The surface that this antibody Fv covers on its target, an Immunity protein 35 domain-containing protein from Nocardia, is largely helical. It brings together an N-terminal helix, a later helix with its preceding loop, and the C-terminal end.

Target sequence: MWSEAADLELLMDRLAAAGVAMLLRVDVERFDAGRPHWTVLLSGPALYPDNTIRVDAHGLGTGITRGLQRLREHDGDWEWLDDWV

Starting Fv: VH: DVQLQESGPGLVKPSQSLSLTCSVTGYSKPRFLRDSWIRQFPGNKLEWMGYISSGGSTLFNPSLKSRFSITRDTSKNQFFLKLNSVTTEDTATYYCTREAVFNPLKTFWGQGTSVTVSS VL: DIQLTQTTSSLSASLGDRVTISCRASQDVYEELNWYQQKPDGTVKLLIYYISTLASGVPSRFTASGSGRDYSLAISNLEQEDIATYFCQQDLNHIITFGGGTKLEIK

Folding the sequences together gives this model.
């Protein structure tokens, strides 16, 4: 059983409760080309339609890290992230 | 403030097992963590030995895999190194580390403890 | 495994100088290249992560860059507190290796 997957699910649920959708995607074409093939996309009501946070990275962990750092810098109350990561 | 402190014997005889403890203070609600052992040989070379995650998953340096293990006691906020069948080539300074997987700014190292393997 | 080579094992420079420390990987490590500073007393701290991002509290006179197999750390306007050994480190696929280190001394 993936205990880390359960922690990620709880984080994604907490983000949703704060109005942030998180999408994690691997892209086959970028993978085949040796480019950053993981996309982490943050969106939703808390970010307004024109303030999407997108990170492309070679590793999912890097993508999530960078995405959460940018969310922390966004307008709004994001200090609660310190309790999760 | 987060502090990591290694403890254990400084001298171990060849063929015996080395056991070390890392005690962590100041970081009480860990999610997405990796707790690691890293050693530094005479002459400066660093070698990552392995980690244990907050969920209990382990990953070890293949060069050590049958000799090395990591365990933990979450109630005491401690994790442990065991290295079997030591030789003089295991003489090194041993560091413990704690890393938040999604926040590299929360990467913490102990001060290191010197271990000599000698008859 | 992925080998990291720092061909310069020690380096001597004057206060105020700019130095560059090189690291070459045996294969592409993408963004997964970090730099650590080890002070003479043995204390180790993260200096730079994901190739070029400064860790908290690291002065802006530290910069880093690279891609593919070739990476570098630059320190401008050298200060006495910069006496240390600098290691590159990679963690691609969660297996970690370090460069051999570059010891910086101030004349």
């Amino acid at each position: 059983m993936w205990s880390e997957a359960a922690d990620l699910e709880l984080l994604m649920d907490r983000l949703a409760a704060a109005g942030v959708a998180m999408l994690l995607r691997v892209d086959v074409e970028r993978f085949d080309a040796g480019r950053p093939h993981w996309t982490v996309l943050l969106s939703g009501p808390a970010l307004y339609p024109d303030n999407t946070i997108r990170v492309d990275a070679h590793g999912l962990g890097t993508g999530i890290t960078r995405g959460l750092q940018r969310l922390r810098e966004h307008d709004g109350d994001w200090e609660w992230l310190d309790d999760w990561v | 403030d987060v502090q990591l402190q290694e403890s254990g014997p400084g001298l171990v005889k060849p063929s015996q097992s080395l056991s070390l403890t890392c005690s962590v203070t100041g970081y009480s609600k860990p999610r997405f963590l990796r707790d690691s052992w890293i050693r530094q040989f005479p002459g400066n070379k660093l070698e990552w030995m392995g980690y244990i995650s907050s969920g209990g998953s382990t990953l070890f340096n293949p060069s050590l895999k049958s000799r090395f293990s990591i365990t933990r006691d979450t109630s005491k906020n401690q994790f442990f190194l065991k290295l079997n069948s030591v030789t003089t080539e295991d003489t090194a300074t041993y560091y413990c580390t704690r890393e938040a997987v999604f926040n590299p700014l929360k990467t913490f190292w102990g001060q290191g403890t010197s271990v000599t393997v000698s008859s | 495994d992925i080998q990291l080579t720092q061909t310069t094992s020690s380096l001597s420079a004057s206060l105020g100088d700019r130095v560059t420390i090189s690291c070459r990987a045996s294969q592409d490590v993408y963004e997964e290249l970090n730099w650590y500073q080890q002070k003479p007393d043995g204390t180790v701290k993260l200096l730079i992560y994901y190739i070029s991002t400064l860790a908290s509290g690291v002065p802006s006179r530290f910069t880093a860059s690279g891609s593919g197999r070739d990476y570098s750390l630059a320190i401008s306007n050298l200060e006495q507190e910069d006496i240390a050994t600098y290691f590159c480190q990679q963690d691609l696929n969660h297996i970690i290796t370090f460069g051999g280190g570059t010891k910086l001394e101030i004349k």

Numbering runs sequentially along each chain. All structures and shifts in binding described here are computed, not measured. Each mutant is made from, and compared with, the best design so far, called the incumbent.

## Mutant 1: CDR-H3 and CDR-L3

Heavy-chain A100N with light-chain L92Y gives a better predicted binder, which becomes the incumbent. Asn100 rests against target Val85, which alanine only grazed, while Tyr92 just reaches target His58 where leucine had no lasting contact. Heavy-chain Lys29 also gains a salt bridge to target Asp83, as Arg31 loses one to target Asp7. Longer reach may help, but neither change is tested alone.

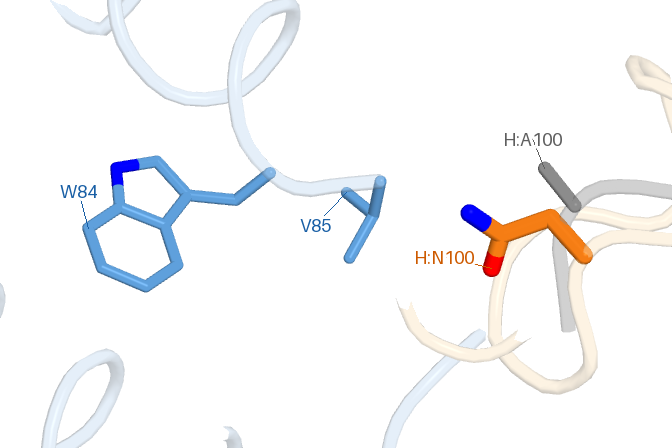
Heavy-chain A100N beside target Trp84 and Val85, with the old side chain gray, the new orange and target residues blue. Dashes in these pictures mark polar contacts in a single prediction; some don't hold up in repeat predictions, and the text doesn't count them.

## Mutant 2: CDR-L2

Light-chain Y50M is a better predicted binder and is carried forward. Methionine keeps tyrosine's packing against target Thr62, Thr65 and Arg66, while giving up a hydrogen bond to Thr65. A flexible side chain may fit this helix more comfortably than a ring. Heavy-chain Asn103 also gains a hydrogen bond to the backbone of target Val85.

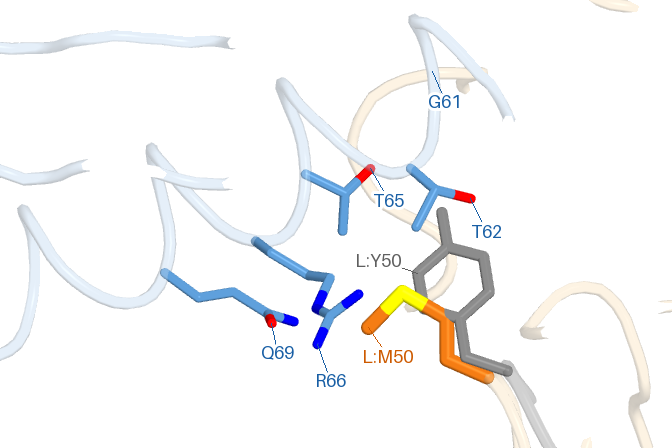
Light-chain Y50M with target Thr62, Thr65 and Arg66.

## Mutant 3: CDR-H3

Heavy-chain F102M is a far poorer predicted binder. Both residues lie against target Gly61, Ile64 and Val85 and make a backbone hydrogen bond with target Thr65, so these contacts do not explain the drop. The ring may fill the hydrophobic space better; the heavy-chain Lys29 salt bridge also disappears.

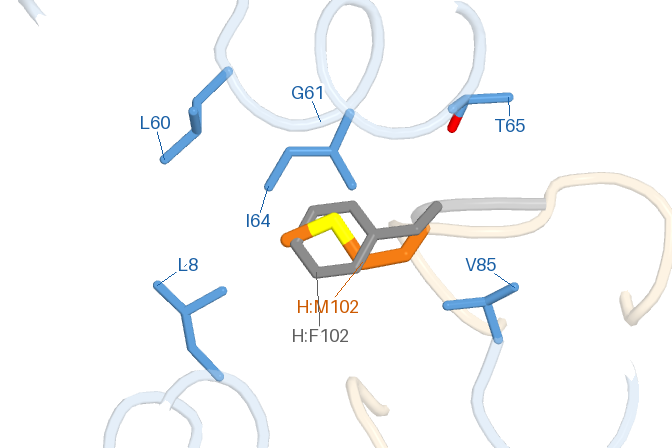
Heavy-chain F102M among target Gly61, Ile64, Thr65 and Val85.

## Mutant 4: CDR-L1 and framework

Light-chain Y30D/Y49I yields a much poorer predicted binder. Asp30 still meets target His58, but bonds to its backbone rather than that of target Gly34. Ile49, lacking a hydroxyl, reduces tyrosine's hydrogen bond with target Gln69 to a glancing contact. Either change could be responsible.

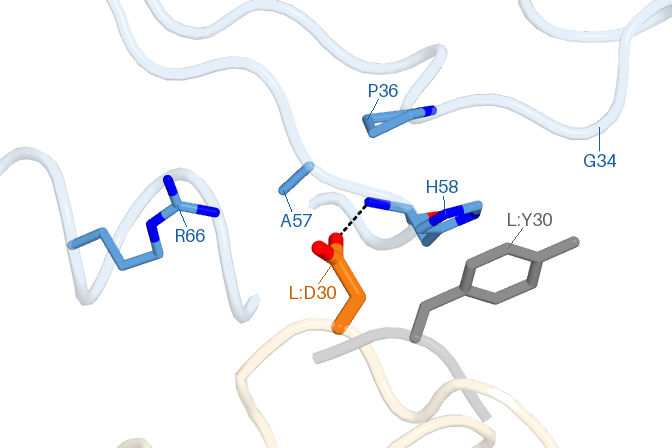
Light-chain Y30D near target Gly34 and His58.

## Mutant 5: CDR-H2 and CDR-H3

With heavy-chain S53N/N100R, the Fv is a far poorer predicted binder. Arg100 keeps the packing against target Val85 and adds hydrogen bonds to the target backbone at Asp82 and Val85. Position 53, however, switches its hydrogen bond from target Glu4 to Ser3, and heavy-chain Ser54 and Gly55 release Glu4 too. These losses may outweigh the gains, even though heavy-chain Arg34 now pairs with Glu4.

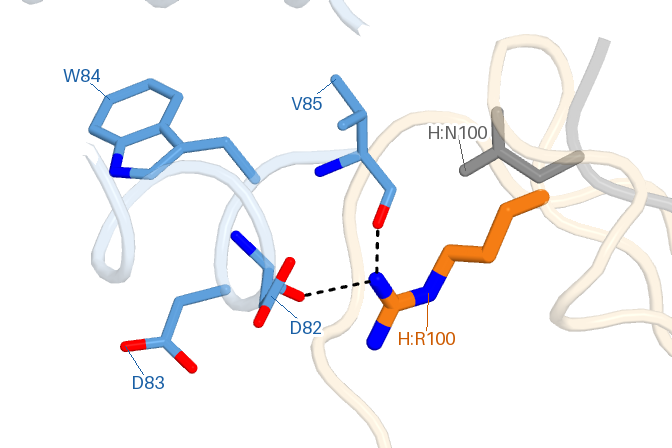
Heavy-chain N100R beside target Asp82 through Val85.

## Mutant 6: CDR-L1

Light-chain E31D is a comparable predicted binder, and the incumbent stays. Glutamate touches target Ala57, His58 and Thr62 and hydrogen-bonds to His58. The shorter aspartate instead forms a salt bridge with target Arg66, apparently an even trade.

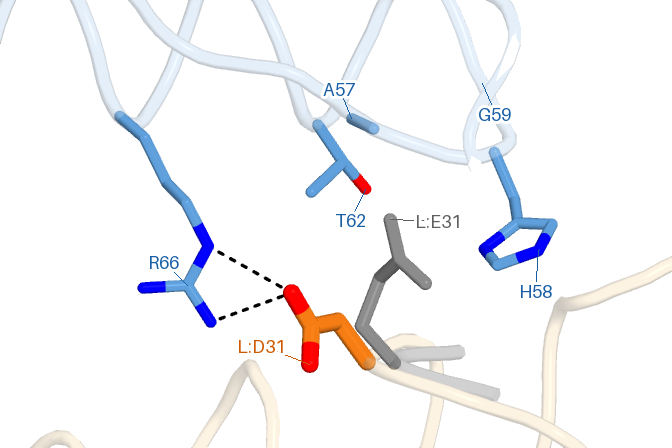
Light-chain E31D with target His58, Thr62 and Arg66.

## Mutant 7: CDR-H1

Heavy-chain R31H/F32L makes a much poorer predicted binder. In the incumbent, Arg31 lies against target Asp7 and Trp84, and Phe32 against target Asp7, Leu8, Leu11 and Val85. The mutant cannot be placed reliably, so its contacts are unknown; shorter side chains may cover this patch inadequately.

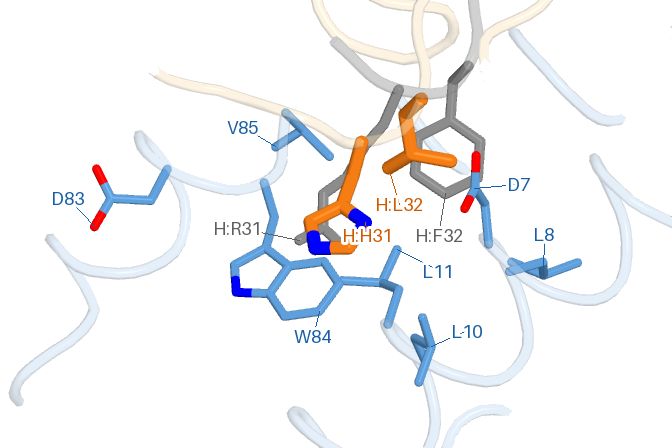
Heavy-chain R31H/F32L near target Asp7, Leu8, Leu11 and Trp84.

## Mutant 8: CDR-H1

Heavy-chain F32S is a far poorer predicted binder, with no trustworthy model of its complex. This single change isolates Phe32. Small, polar serine presumably cannot replace a ring lying against target leucines and valine.

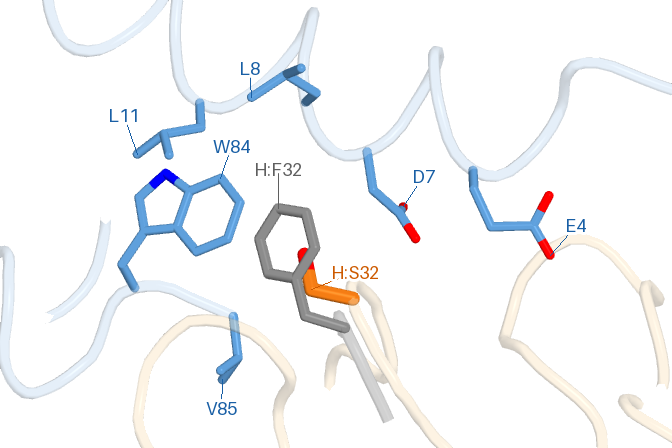
Heavy-chain F32S with target Leu8, Leu11 and Val85.

## Mutant 9: Light-chain framework

Light-chain Y49Q produces a much poorer predicted binder whose position on the target is uncertain. Tyrosine hydrogen-bonds to target Gln69. Glutamine can form such bonds too, which suggests that the ring's reach or rigidity matters as well.

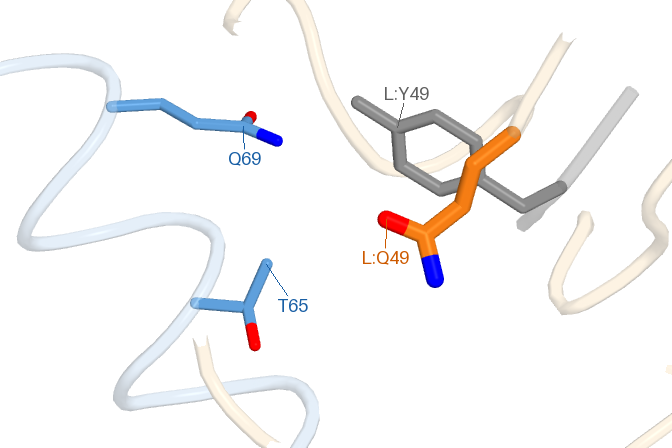
Light-chain Y49Q near target Thr65 and Gln69.

## Mutant 10: CDR-H3 and CDR-L3

Combining heavy-chain N100P with light-chain I96P gives a far poorer predicted binder and no dependable binding geometry. In the incumbent, Asn100 touches target Val85, whereas Ile96 has no regular partner. Proline restricts the backbone and could distort either loop.

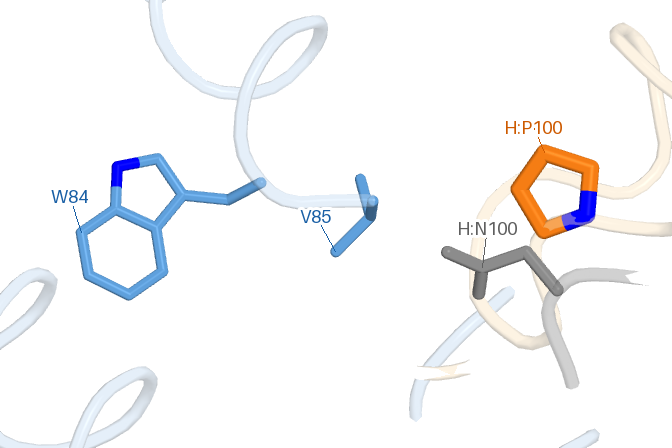
Heavy-chain N100P beside target Trp84 and Val85.

## Mutant 11: CDR-H2 and CDR-L2

Heavy-chain G55A with light-chain I51L is a better predicted binder and takes over as incumbent. Glycine's backbone hydrogen bond with target Glu4 gives way to alanine packing against target Ser3; position 51 has no steady target contact before or after. Heavy-chain Phe32 shifts from target Leu8 to Leu10, while heavy-chain Ser57 and Arg31 gain hydrogen bonds to target Ser3 and the Trp84 backbone, respectively. This resettling may explain the benefit, which cannot be assigned to one change.

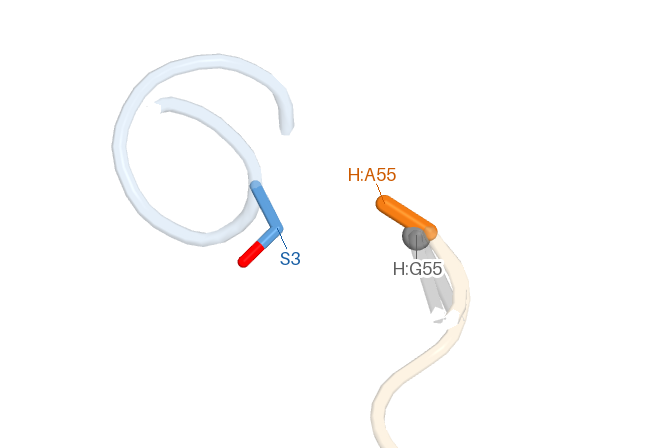
Heavy-chain G55A beside target Ser3, with the old binder laid onto the new pose.

## Mutant 12: CDR-H1 and CDR-H2

Heavy-chain R31K/S57A is a much poorer predicted binder. Lys31 gains a salt bridge to target Asp7 and still touches target Trp84, but loses arginine's hydrogen bond to the Trp84 backbone. Ala57 loses the bond to target Ser3 and merely brushes Glu4. Heavy-chain Phe102 also leaves target Asp7 and Leu11. The new charge pair seems inadequate compensation.

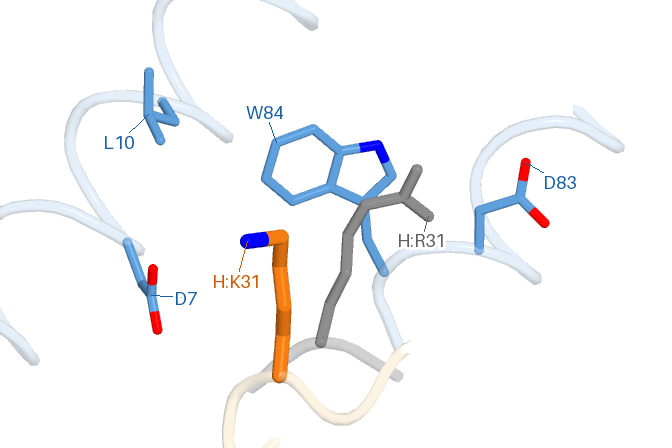
Heavy-chain R31K with target Asp7 and Trp84.

## Mutant 13: CDR-H1 and CDR-H3

Heavy-chain F32L/K106L results in a far poorer predicted binder that cannot be confidently positioned. It removes both the ring covering target Leu10, Leu11, Trp84 and Val85 and the lysine amine bonded to the target backbone at Asp82, Asp83 and Val85. Either loss might suffice.

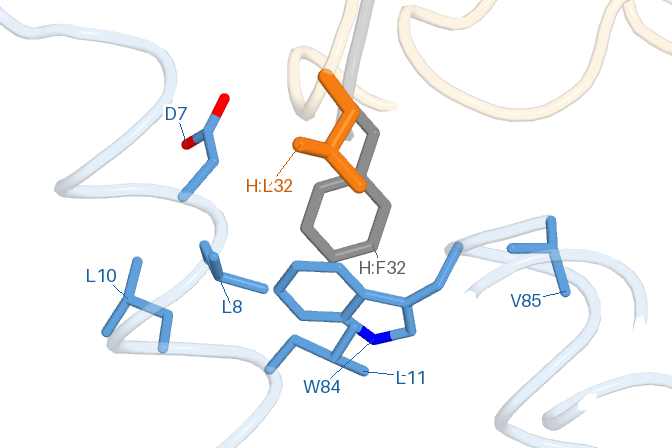
Heavy-chain F32L among target Leu10, Leu11, Trp84 and Val85.

## Mutant 14: CDR-L1 and CDR-L3

Light-chain E31D/I95P is a better predicted binder, and both changes are kept. Asp31 again exchanges target His58 and Thr62 for a salt bridge to Arg66, while neither residue at 95 steadily touches the target. Heavy-chain Arg31 additionally reaches target Leu10. Since E31D alone was neutral, proline may help by shaping its loop, although that comparison used an earlier incumbent.

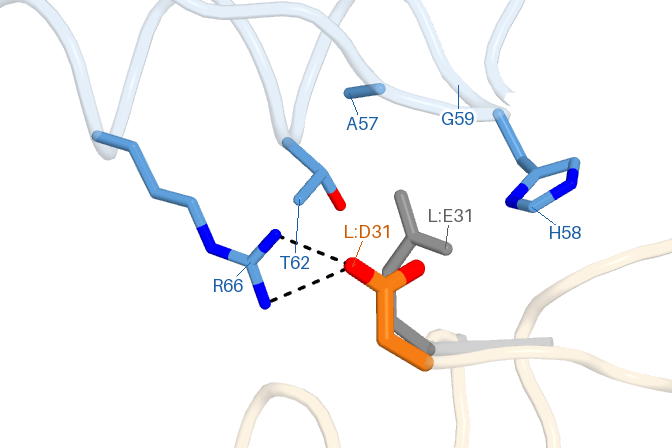
Light-chain E31D near target His58, Thr62 and Arg66.

## Mutant 15: CDR-L2

Light-chain T53N is about as good a predicted binder as the incumbent and is not adopted. Neither polar side chain engages the target consistently, which fits the outcome.

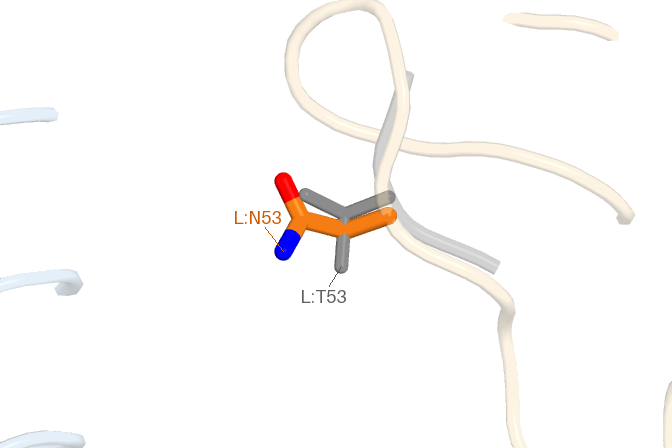
Light-chain T53N, with no target residue near enough to draw.

## The resulting design

The best design is mutant 14, a far better predicted binder than the start, with a confidently modelled interface. It carries heavy-chain G55A/A100N and light-chain E31D/Y50M/I51L/L92Y/I95P.

Final Fv: VH: DVQLQESGPGLVKPSQSLSLTCSVTGYSKPRFLRDSWIRQFPGNKLEWMGYISSAGSTLFNPSLKSRFSITRDTSKNQFFLKLNSVTTEDTATYYCTRENVFNPLKTFWGQGTSVTVSS VL: DIQLTQTTSSLSASLGDRVTISCRASQDVYDELNWYQQKPDGTVKLLIYMLSTLASGVPSRFTASGSGRDYSLAISNLEQEDIATYFCQQDYNHPITFGGGTKLEIK

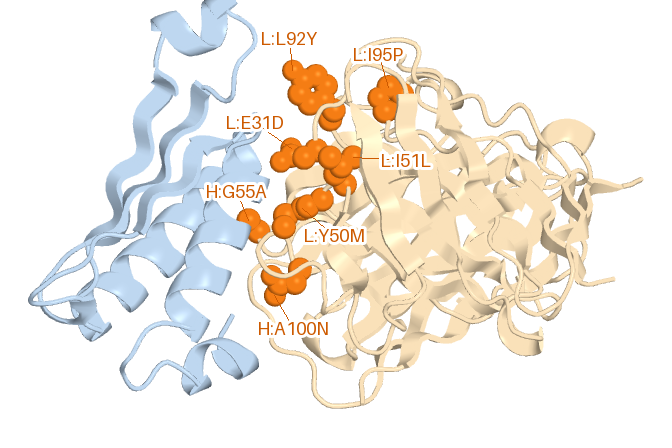
The final complex, target pale blue and binder pale orange, with side chains that differ from the start as orange spheres.

## What the target wants

The predictions favor two heavy-chain aromatic anchors: Phe32 against target Leu10, Leu11, Trp84 and Val85, and Phe102 against target Leu11, Ile64 and Leu68. Around them, heavy-chain Arg31, Asn100 and Lys106 supply hydrogen-bond donors to the target's C-terminal backbone.

Along the later helix, they favor light-chain Tyr49 reaching target Gln69 and flexible Met50 lying across target Thr62, Thr65 and Arg66. Acidic light-chain Asp31 and Glu32 meet target Arg66 and Thr62, though position 31 accepts either acid.

The clearest things to avoid are the tested nonaromatic replacements of either phenylalanine or Tyr49. New salt bridges alone are a poor guide, since predicted binding can fall sharply when they arrive alongside lost packing and hydrogen bonds.